Improving a Nanobody Against an Acetobacter Tat Signal Protein

The target is an Acetobacter protein annotated as a twin-arginine translocation (Tat) pathway signal, and the sequence here may be one domain of it. Its site is mostly helical, with an adjoining loop, and mixes aromatic side chains with many acidic ones.

Target sequence: MRSINRRDAFTALGATALAGIAAAGFAKPETQTAAPVAKPEGHSPIIKARDDYFSARADIERIRGEPAAVPSHPDHADYEKRNLTACEKMWNSVGFLAHTAAKNLHDLKAKADVANLEFPEYCDAFVMDASSDEVQLAISVIADLVRLCPPVALDGYKKPSSLFS

Starting nanobody: ELQLVESGGGLVQAGGSLTVSCAASGSISRFFIMGWSRQAPGKERELVAEINRYGSTNYADTVKGRFTISRDNAKNTLYLQMNSLKPEDTAMYYCAASPDRPLRLNEYAYWGQGTQVTVSG

Here is the predicted structure of the unmutated complex.
């Protein structure tokens, strides 16, 4: 049954998802020394959460295509359990990434891969809300980037010395 | 296994108010989004209001300012407070929920059986 497209039924606010709301401090980060070299630790919680997110997203796509997705199907109750489990895994991954600081640029890239999917979809559907995990993940990626990356070379930038003249 | 049961429908005069409720058989905190739709006789079902797990809401233009959706996770209940009711609000009202964010081609995964709201006058 195709019914109402959710976006068509509601006024969508623009995706002015706002770097300004992500008012991450641009305080000078502490010196960081390491380029993000892939280490085969296999235990990074951020890498695991990224992998769990994409695994869950793939599972949801597959599960929705099953005959059991139809409510009258005899295995529909099992479908519902598997679908709920996959959705919870996906959300929990987004929440974890949103509230866990990246330790290195490899972790930051993993968070950004998820943010690049979730942030635009959320802002396209809802008024941007700083309490949502999808928005907080984008804010967290920006904050991590500022902290982990070297300062931008500012060869053309001049301190406003006229304030002292 | 997961069930949504609406209640609180009834007959009300135009200009009146009514609250419909939707009780879930399990924790509603497991749903990313819940909403209300309605279907008037001879019309297609339409989304009326939705609320996500963070409390952010959307309303159809035809009800904006008159209807308020809310959810109470402790009671596993979704509410729709309907004020300034009009005869055109007469419909079967359905509770809906989804554990993920619906894609534009997908609908809510779970639906209740509906509660009738009839606005006379």
């Amino acid at each position: 049954m195709r019914s109402i497209n959710r976006r068509d039924a509601f006024t969508a606010l623009g995706a002015t998802a706002l770097a300004g709301i992500a008012a991450a401090g641009f305080a000078k980060p502490e010196t960081q020394t390491a380029a993000p070299v892939a280490k085969p630790e296999g235990h990074s919680p951020i890498i695991k959460a990224r992998d769990d997110y994409f695994s869950a997203r793939a599972d949801i796509e597959r599960i929705r295509g099953e005959p059991a997705a139809v409510p009258s199907h005899p295995d529909h109750a099992d479908y519902e359990k598997r679908n709920l489990t996959a959705c919870e895994k996906m959300w929990n991954s987004v929440g974890f990434l949103a509230h866990t600081a990246a330790k290195n640029l490899h972790d930051l890239k993993a968070k950004a891969d998820v943010a690049n999917l979730e942030f635009p979809e959320y802002c396209d559907a809802f008024v941007m809300d700083a309490s949502s995990d999808e928005v907080q993940l984008a804010i967290s990626v920006i904050a991590d980037l500022v902290r982990l990356c070297p300062p931008v070379a500012l060869d053309g930038y001049k301190k406003p010395s006229s304030l002292f003249s | 296994e997961l069930q949504l049961v609406e209640s609180g429908g009834g007959l009300v005069q135009a200009g009146g108010s009514l609250t419909v409720s939707c009780a879930a058989s399990g924790s509603i905190s497991r749903f990313f989004i819940m909403g209300w739709s309605r279907q008037a006789p001879g019309k297609e079902r339409e989304l009326v209001a939705e609320i996500n797990r963070y409390g952010s809401t959307n309303y159809a233009d035809t009800v904006k300012g008159r209807f308020t959706i809310s959810r109470d996770n402790a009671k596993n209940t979704l509410y729709l407070q309907m004020n300034s009711l009009k005869p055109e609000d007469t419909a079967m009202y359905y509770c809906a929920a989804s554990p993920d964010r619906p894609l534009r081609l997908n609908e809510y995964a779970y639906w209740g059986q509906g509660t009738q709201v009839t606005v006379s006058g």

Numbering runs sequentially along each chain and follows no antibody scheme. All structures and binding effects are computational predictions, with no experimental measurement behind them.

The site includes target L84, E88 and W91 in one helical stretch, E118, E121 and Y122 in another, F126 in the loop and E134 just beyond it. Each candidate is made from the incumbent, the best design so far, and compared with it. All substitutions are in the binder.

1. The first candidate combines R30S and S56G. In CDR1, R30 rests on target L84 and forms a salt bridge with target E88, while S56 in CDR2 lies against target F126. The predicted consequence for complex formation is a large loss. No reliable bound structure emerges, and this pair alone cannot show which substitution is responsible.

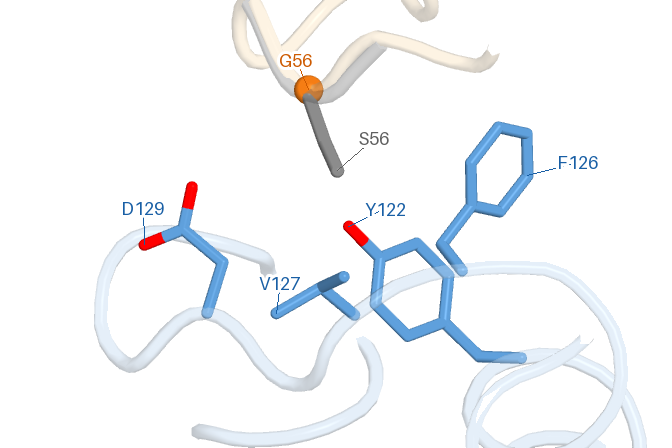
S56G laid onto the earlier design's pose, with the old side chain gray, the new residue orange and target Y122, F126, V127 and D129 blue. Throughout, dashed lines are the polar contacts of just the one model drawn; the text counts only contacts that most of the models share.

2. L105R replaces a CDR3 leucine that only grazes target N5. This variant is predicted to bind worse than the incumbent. Its placement is uncertain, and so faint an original contact explains little, although repulsion from the nearby target R6 and R7 is a possibility.

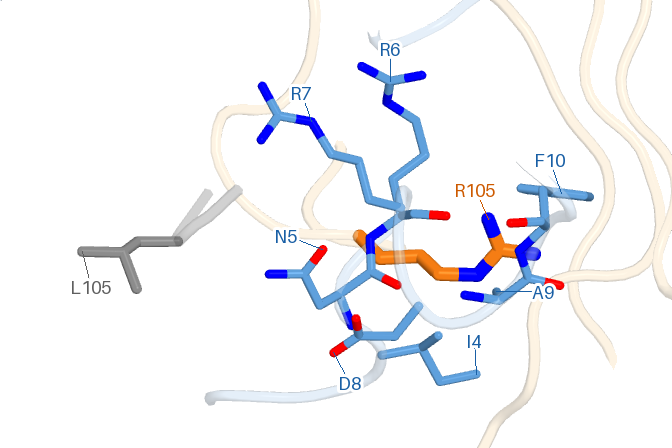
L105R laid onto the earlier design's pose, beside target residues I4 through F10.

3. A109S adds a hydroxyl to a CDR3 residue that has no persistent target contact. For the binder carrying it, modelled association is favored over that of the incumbent, and A109S is carried forward. The serine brushes target E80 and N83, the binder shifts, and the backbone of binder P102 gains a hydrogen bond to target R6. The benefit may owe more to this repositioning than to the serine's own light contacts.

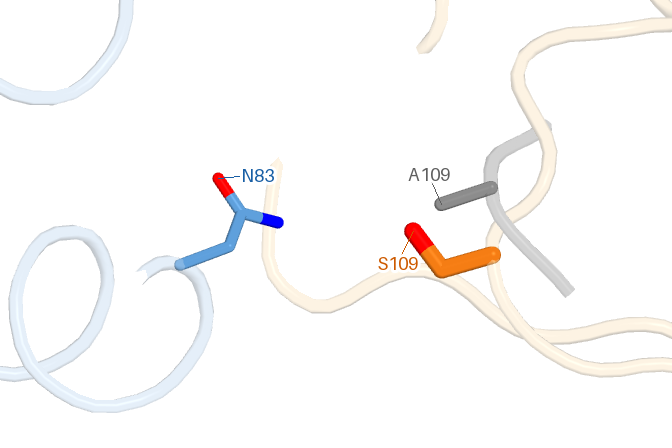
A109S beside target N83.

4. R30V and N58L come together. Binder R30 contacts target L84 and E88, and N58 in CDR2 hydrogen-bonds to the backbone of target A125. The pair counts as a heavy loss for predicted binding. No dependable pose results. Neither aliphatic side chain can reproduce the polar interaction it replaces, which plausibly contributes, though their shares are unknown.

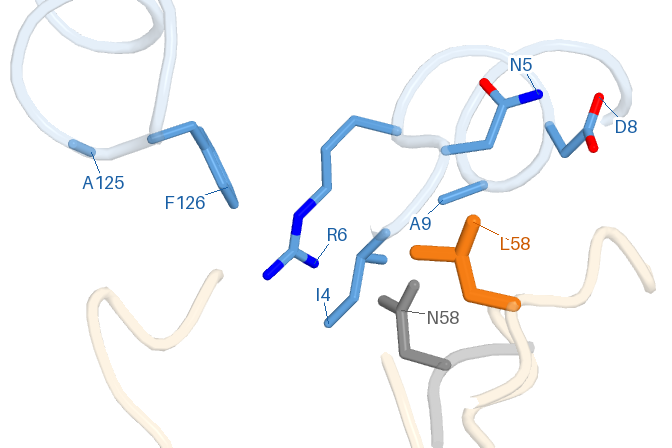
N58L with target N5, R6, A125 and F126 among the surrounding residues.

5. R30S now stands alone, removing the arginine that lies on target L84 and pairs with target E88. It appears to diminish computed affinity. The binder moves, and the serine makes no lasting contact. Position 30 probably benefits from both length and positive charge, which serine and valine alike lack.

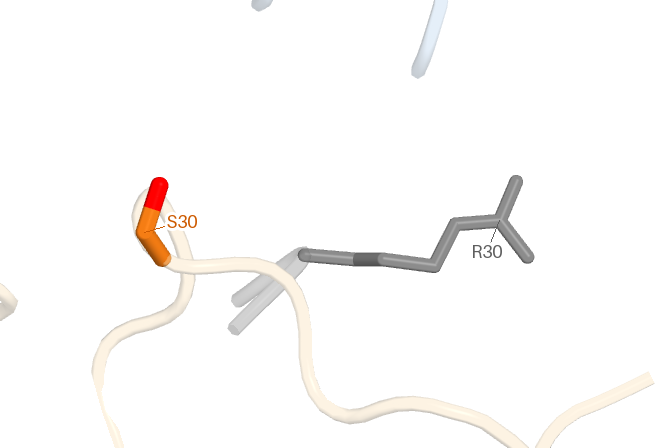
R30S, with the old binder laid onto the new pose.

6. S56G alone removes the small side chain that rests against target F126. Set against the incumbent, its predicted affinity comes out far behind. The complex has no well-defined pose. Glycine may both give up the contact and loosen CDR2, and this substitution could account for much of the loss in candidate 1.

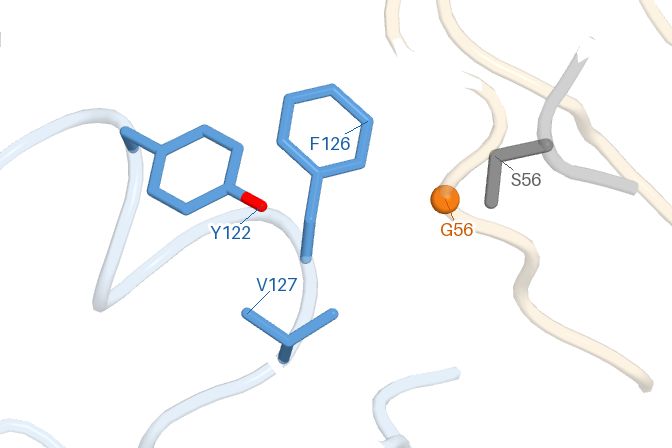
S56G near target Y122, F126 and V127.

7. R104K exchanges one positive side chain for another at a CDR3 position without a regular target partner. The computed effect on complex formation is essentially nil, so the incumbent stays. Lysine finds no partner either, and binder R101 loses a contact with target W91 at no evident cost. A conservative change outside the main contacts seems to be tolerated.

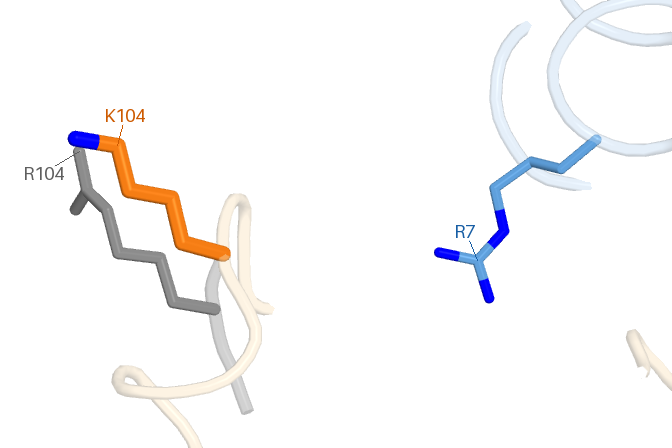
R104K near target R7.

8. Y54D is paired with R104H. In CDR2, Y54 sits against target Y122, S132 and E134 and hydrogen-bonds to E134 and the target backbone at D133, whereas binder R104 has no stable contact. The variant is expected to bind far worse. It cannot be placed with confidence. Replacing a well-connected ring with a carboxylate beside acidic residues is the likelier cause, but the pair does not isolate it.

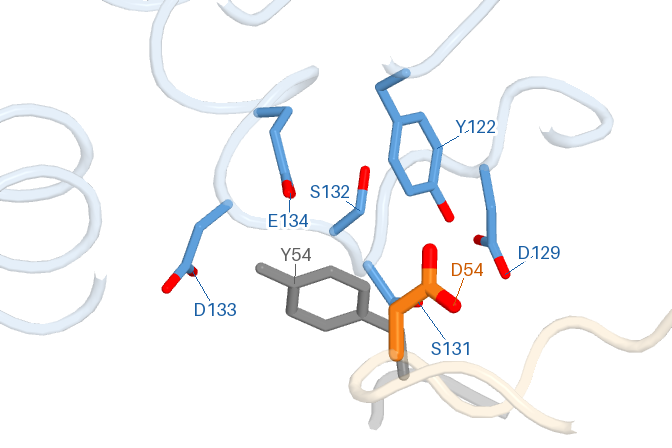
Y54D laid onto the earlier design's pose, near target Y122, S132, D133 and E134.

9. F32R and N52S alter two neighbors of the target's aromatic residues. F32 in CDR1 touches target W91, Y122 and F126, while N52 in CDR2 hydrogen-bonds to that Y122 and lies against F126. With both substitutions, predicted association is strongly disfavored relative to the incumbent. There is no trustworthy pose to inspect. Arginine may fit poorly among the rings, and serine may be too short to keep the hydrogen bond.

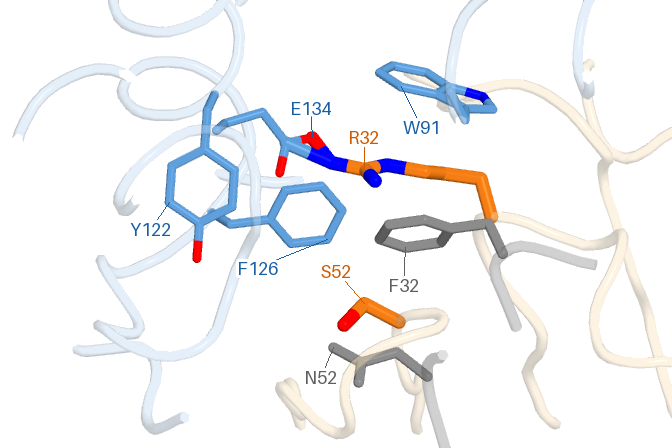
F32R and N52S with target W91, Y122, F126 and E134.

10. I33V trims a CDR1 side chain that rests on target F126, and L103K adds charge at a CDR3 position with no consistent contact. The pair counts as a gain for predicted binding, and both enter the incumbent. V33 now only skims target F126, and K103 lightly meets target L13 and E121. In the shifted pose, binder E50 reaches target F126 as binder F32 leaves it, and binder R101 trades contact with target W91 for A125. Lysine may suit the acidic surface and valine may leave room to settle, but neither can be credited separately.

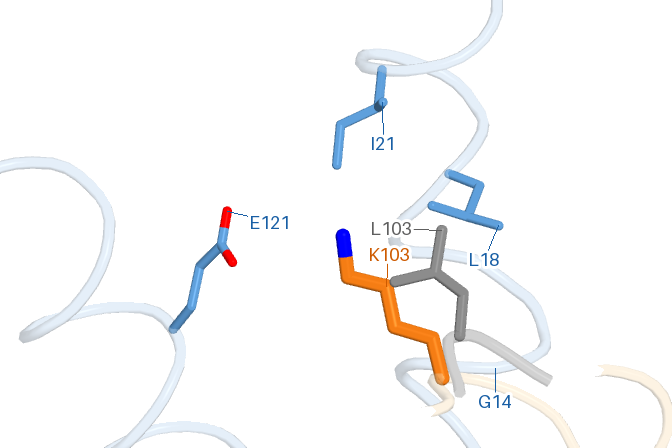
L103K, with the old binder laid onto the new pose, near target G14, L18, I21 and E121.

11. N52D puts a carboxylate in place of the amide that hydrogen-bonds to target Y122 and touches target F126. It appears to diminish modelled affinity sharply. Aspartate still meets F126, but the hydrogen bond disappears and the pose changes, separating binder F32 from target Y122 and binder N58 from target F126. Since size hardly changes, the likely causes are the missing hydrogen-bond donor and the added negative charge at an acidic site.

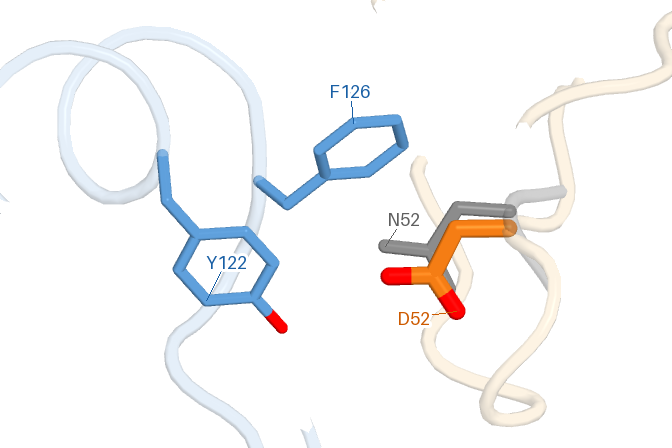
N52D beside target Y122 and F126.

12. N52M replaces the same asparagine, the partner of target Y122 and F126, with a longer, nonpolar side chain. Its computed affinity comes out far behind the incumbent's. No convincing bound arrangement is found. Taken with aspartate, and consistent with the serine pair, this suggests that position 52 needs a compact, neutral amide.

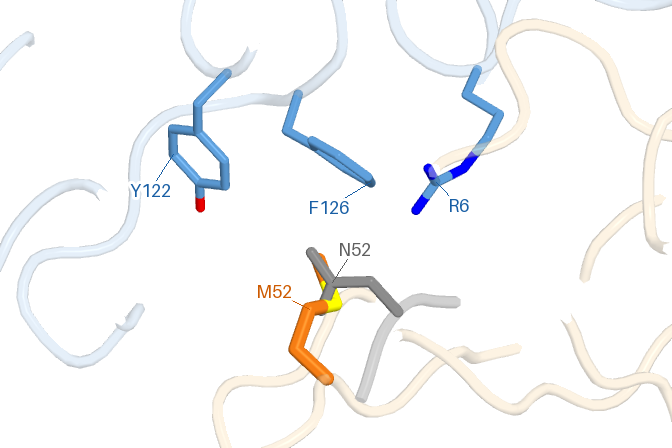
N52M with target R6, Y122 and F126.

13. Y54D is combined with N58K. Binder Y54 lies against target Y122 and S132 through E134, with hydrogen bonds to E134 and the D133 backbone. Binder N58 touches target F10 and F126 and bonds to the target backbone at A125. The predicted consequence for complex formation is a large loss. D54 keeps only the contact with target S132 and brings like charge close to E134, while K58 bonds to the backbone of target D124 and rests on A125 and F126. As the binder shifts, its S29 bonds to target E88 and its F31 meets target E88 and W91, but R30 loses both partners and F32 leaves W91. Both candidates containing Y54D fare badly, pointing to lost tyrosine contacts and charge repulsion, although it is never tested alone.

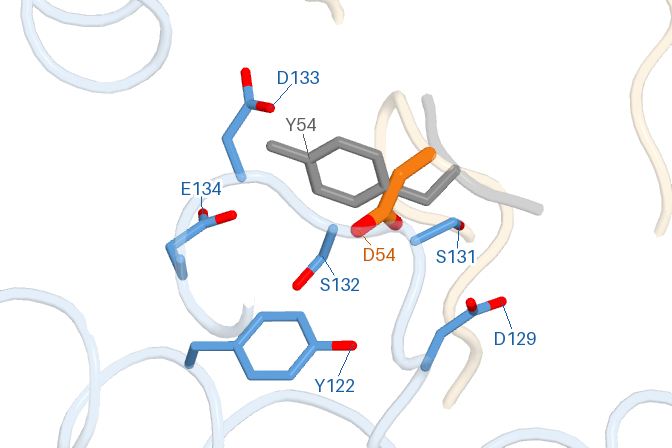
Y54D among target Y122, D129, S131, S132, D133 and E134.

14. Y59F removes a hydroxyl from a CDR2 residue with no sustained contact, and E107D shortens a CDR3 residue that just reaches target R64. The variant is predicted to bind about as well as the incumbent and is not adopted. F59 grazes target F10, D107 has no regular partner, and a shift brings binder E44 against target R2. These peripheral exchanges seem to matter little or to cancel.

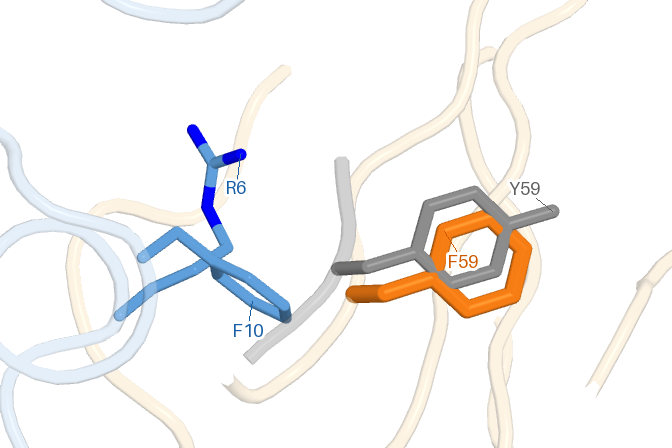
Y59F near target R6 and F10.

15. F32Y adds a hydroxyl to the ring that now lies against target W91, Y122 and E134, and N106S changes a CDR3 residue with no stable contact. For the binder carrying both, modelled association is favored, making it the new incumbent. In an adjusted pose, Y32 gives up target Y122, stays against W91 and E134, and gains a hydrogen bond to E134. S106 remains unengaged. The new bond is a plausible explanation, though the substitutions are not tested separately.

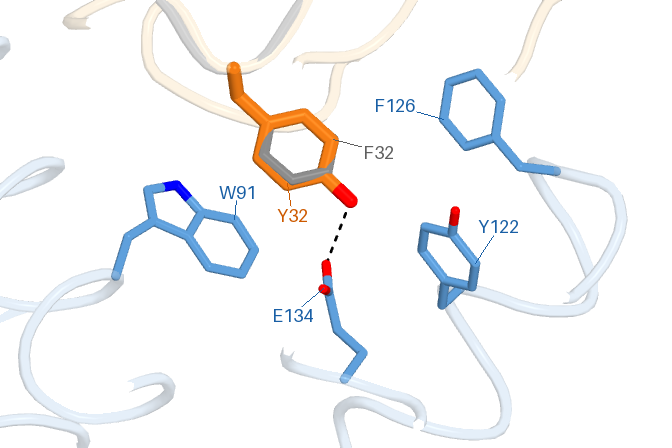
F32Y with target W91, Y122, F126 and E134.

The best design overall is candidate 15, which carries F32Y, I33V, L103K, N106S and A109S. It is predicted to bind far better than the starting nanobody, with moderate confidence in the modelled interface.

Final nanobody: ELQLVESGGGLVQAGGSLTVSCAASGSISRFYVMGWSRQAPGKERELVAEINRYGSTNYADTVKGRFTISRDNAKNTLYLQMNSLKPEDTAMYYCAASPDRPKRLSEYSYWGQGTQVTVSG

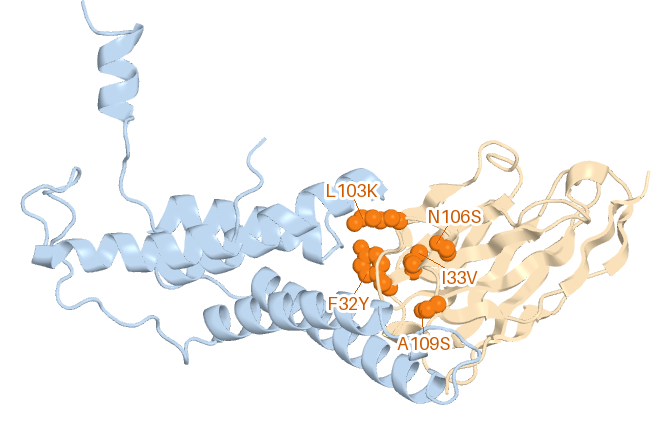
The whole final complex, with the target pale blue, the binder pale orange and side chains that differ from the start as orange spheres.

The predictions favor a binder whose CDR2 fits closely around target Y122, F126 and the following loop. This calls for asparagine at binder position 52 and serine over glycine at 56, and probably for tyrosine at 54 and asparagine at 58, where the evidence comes from paired substitutions. In CDR1, they favor a long, positive side chain at 30 to reach target E88, and an aromatic ring at 32 against target W91, perhaps best a tyrosine that can also bond to target E134.

In CDR3, P99 rests on target L84 and C87, D100 pairs with target R64, R101 bridges target E118, E121 and E134, and Y110 lies against target E80. These four are never substituted, so their importance is inferred from contacts alone. At the margins, the predictions favor serine at 109, and lysine at 103 together with valine at 33. They argue against acidic residues at 52 and probably 54, arginine at 105, and replacements that surrender the hydrogen bonds of CDR2 or the salt bridge of binder R30.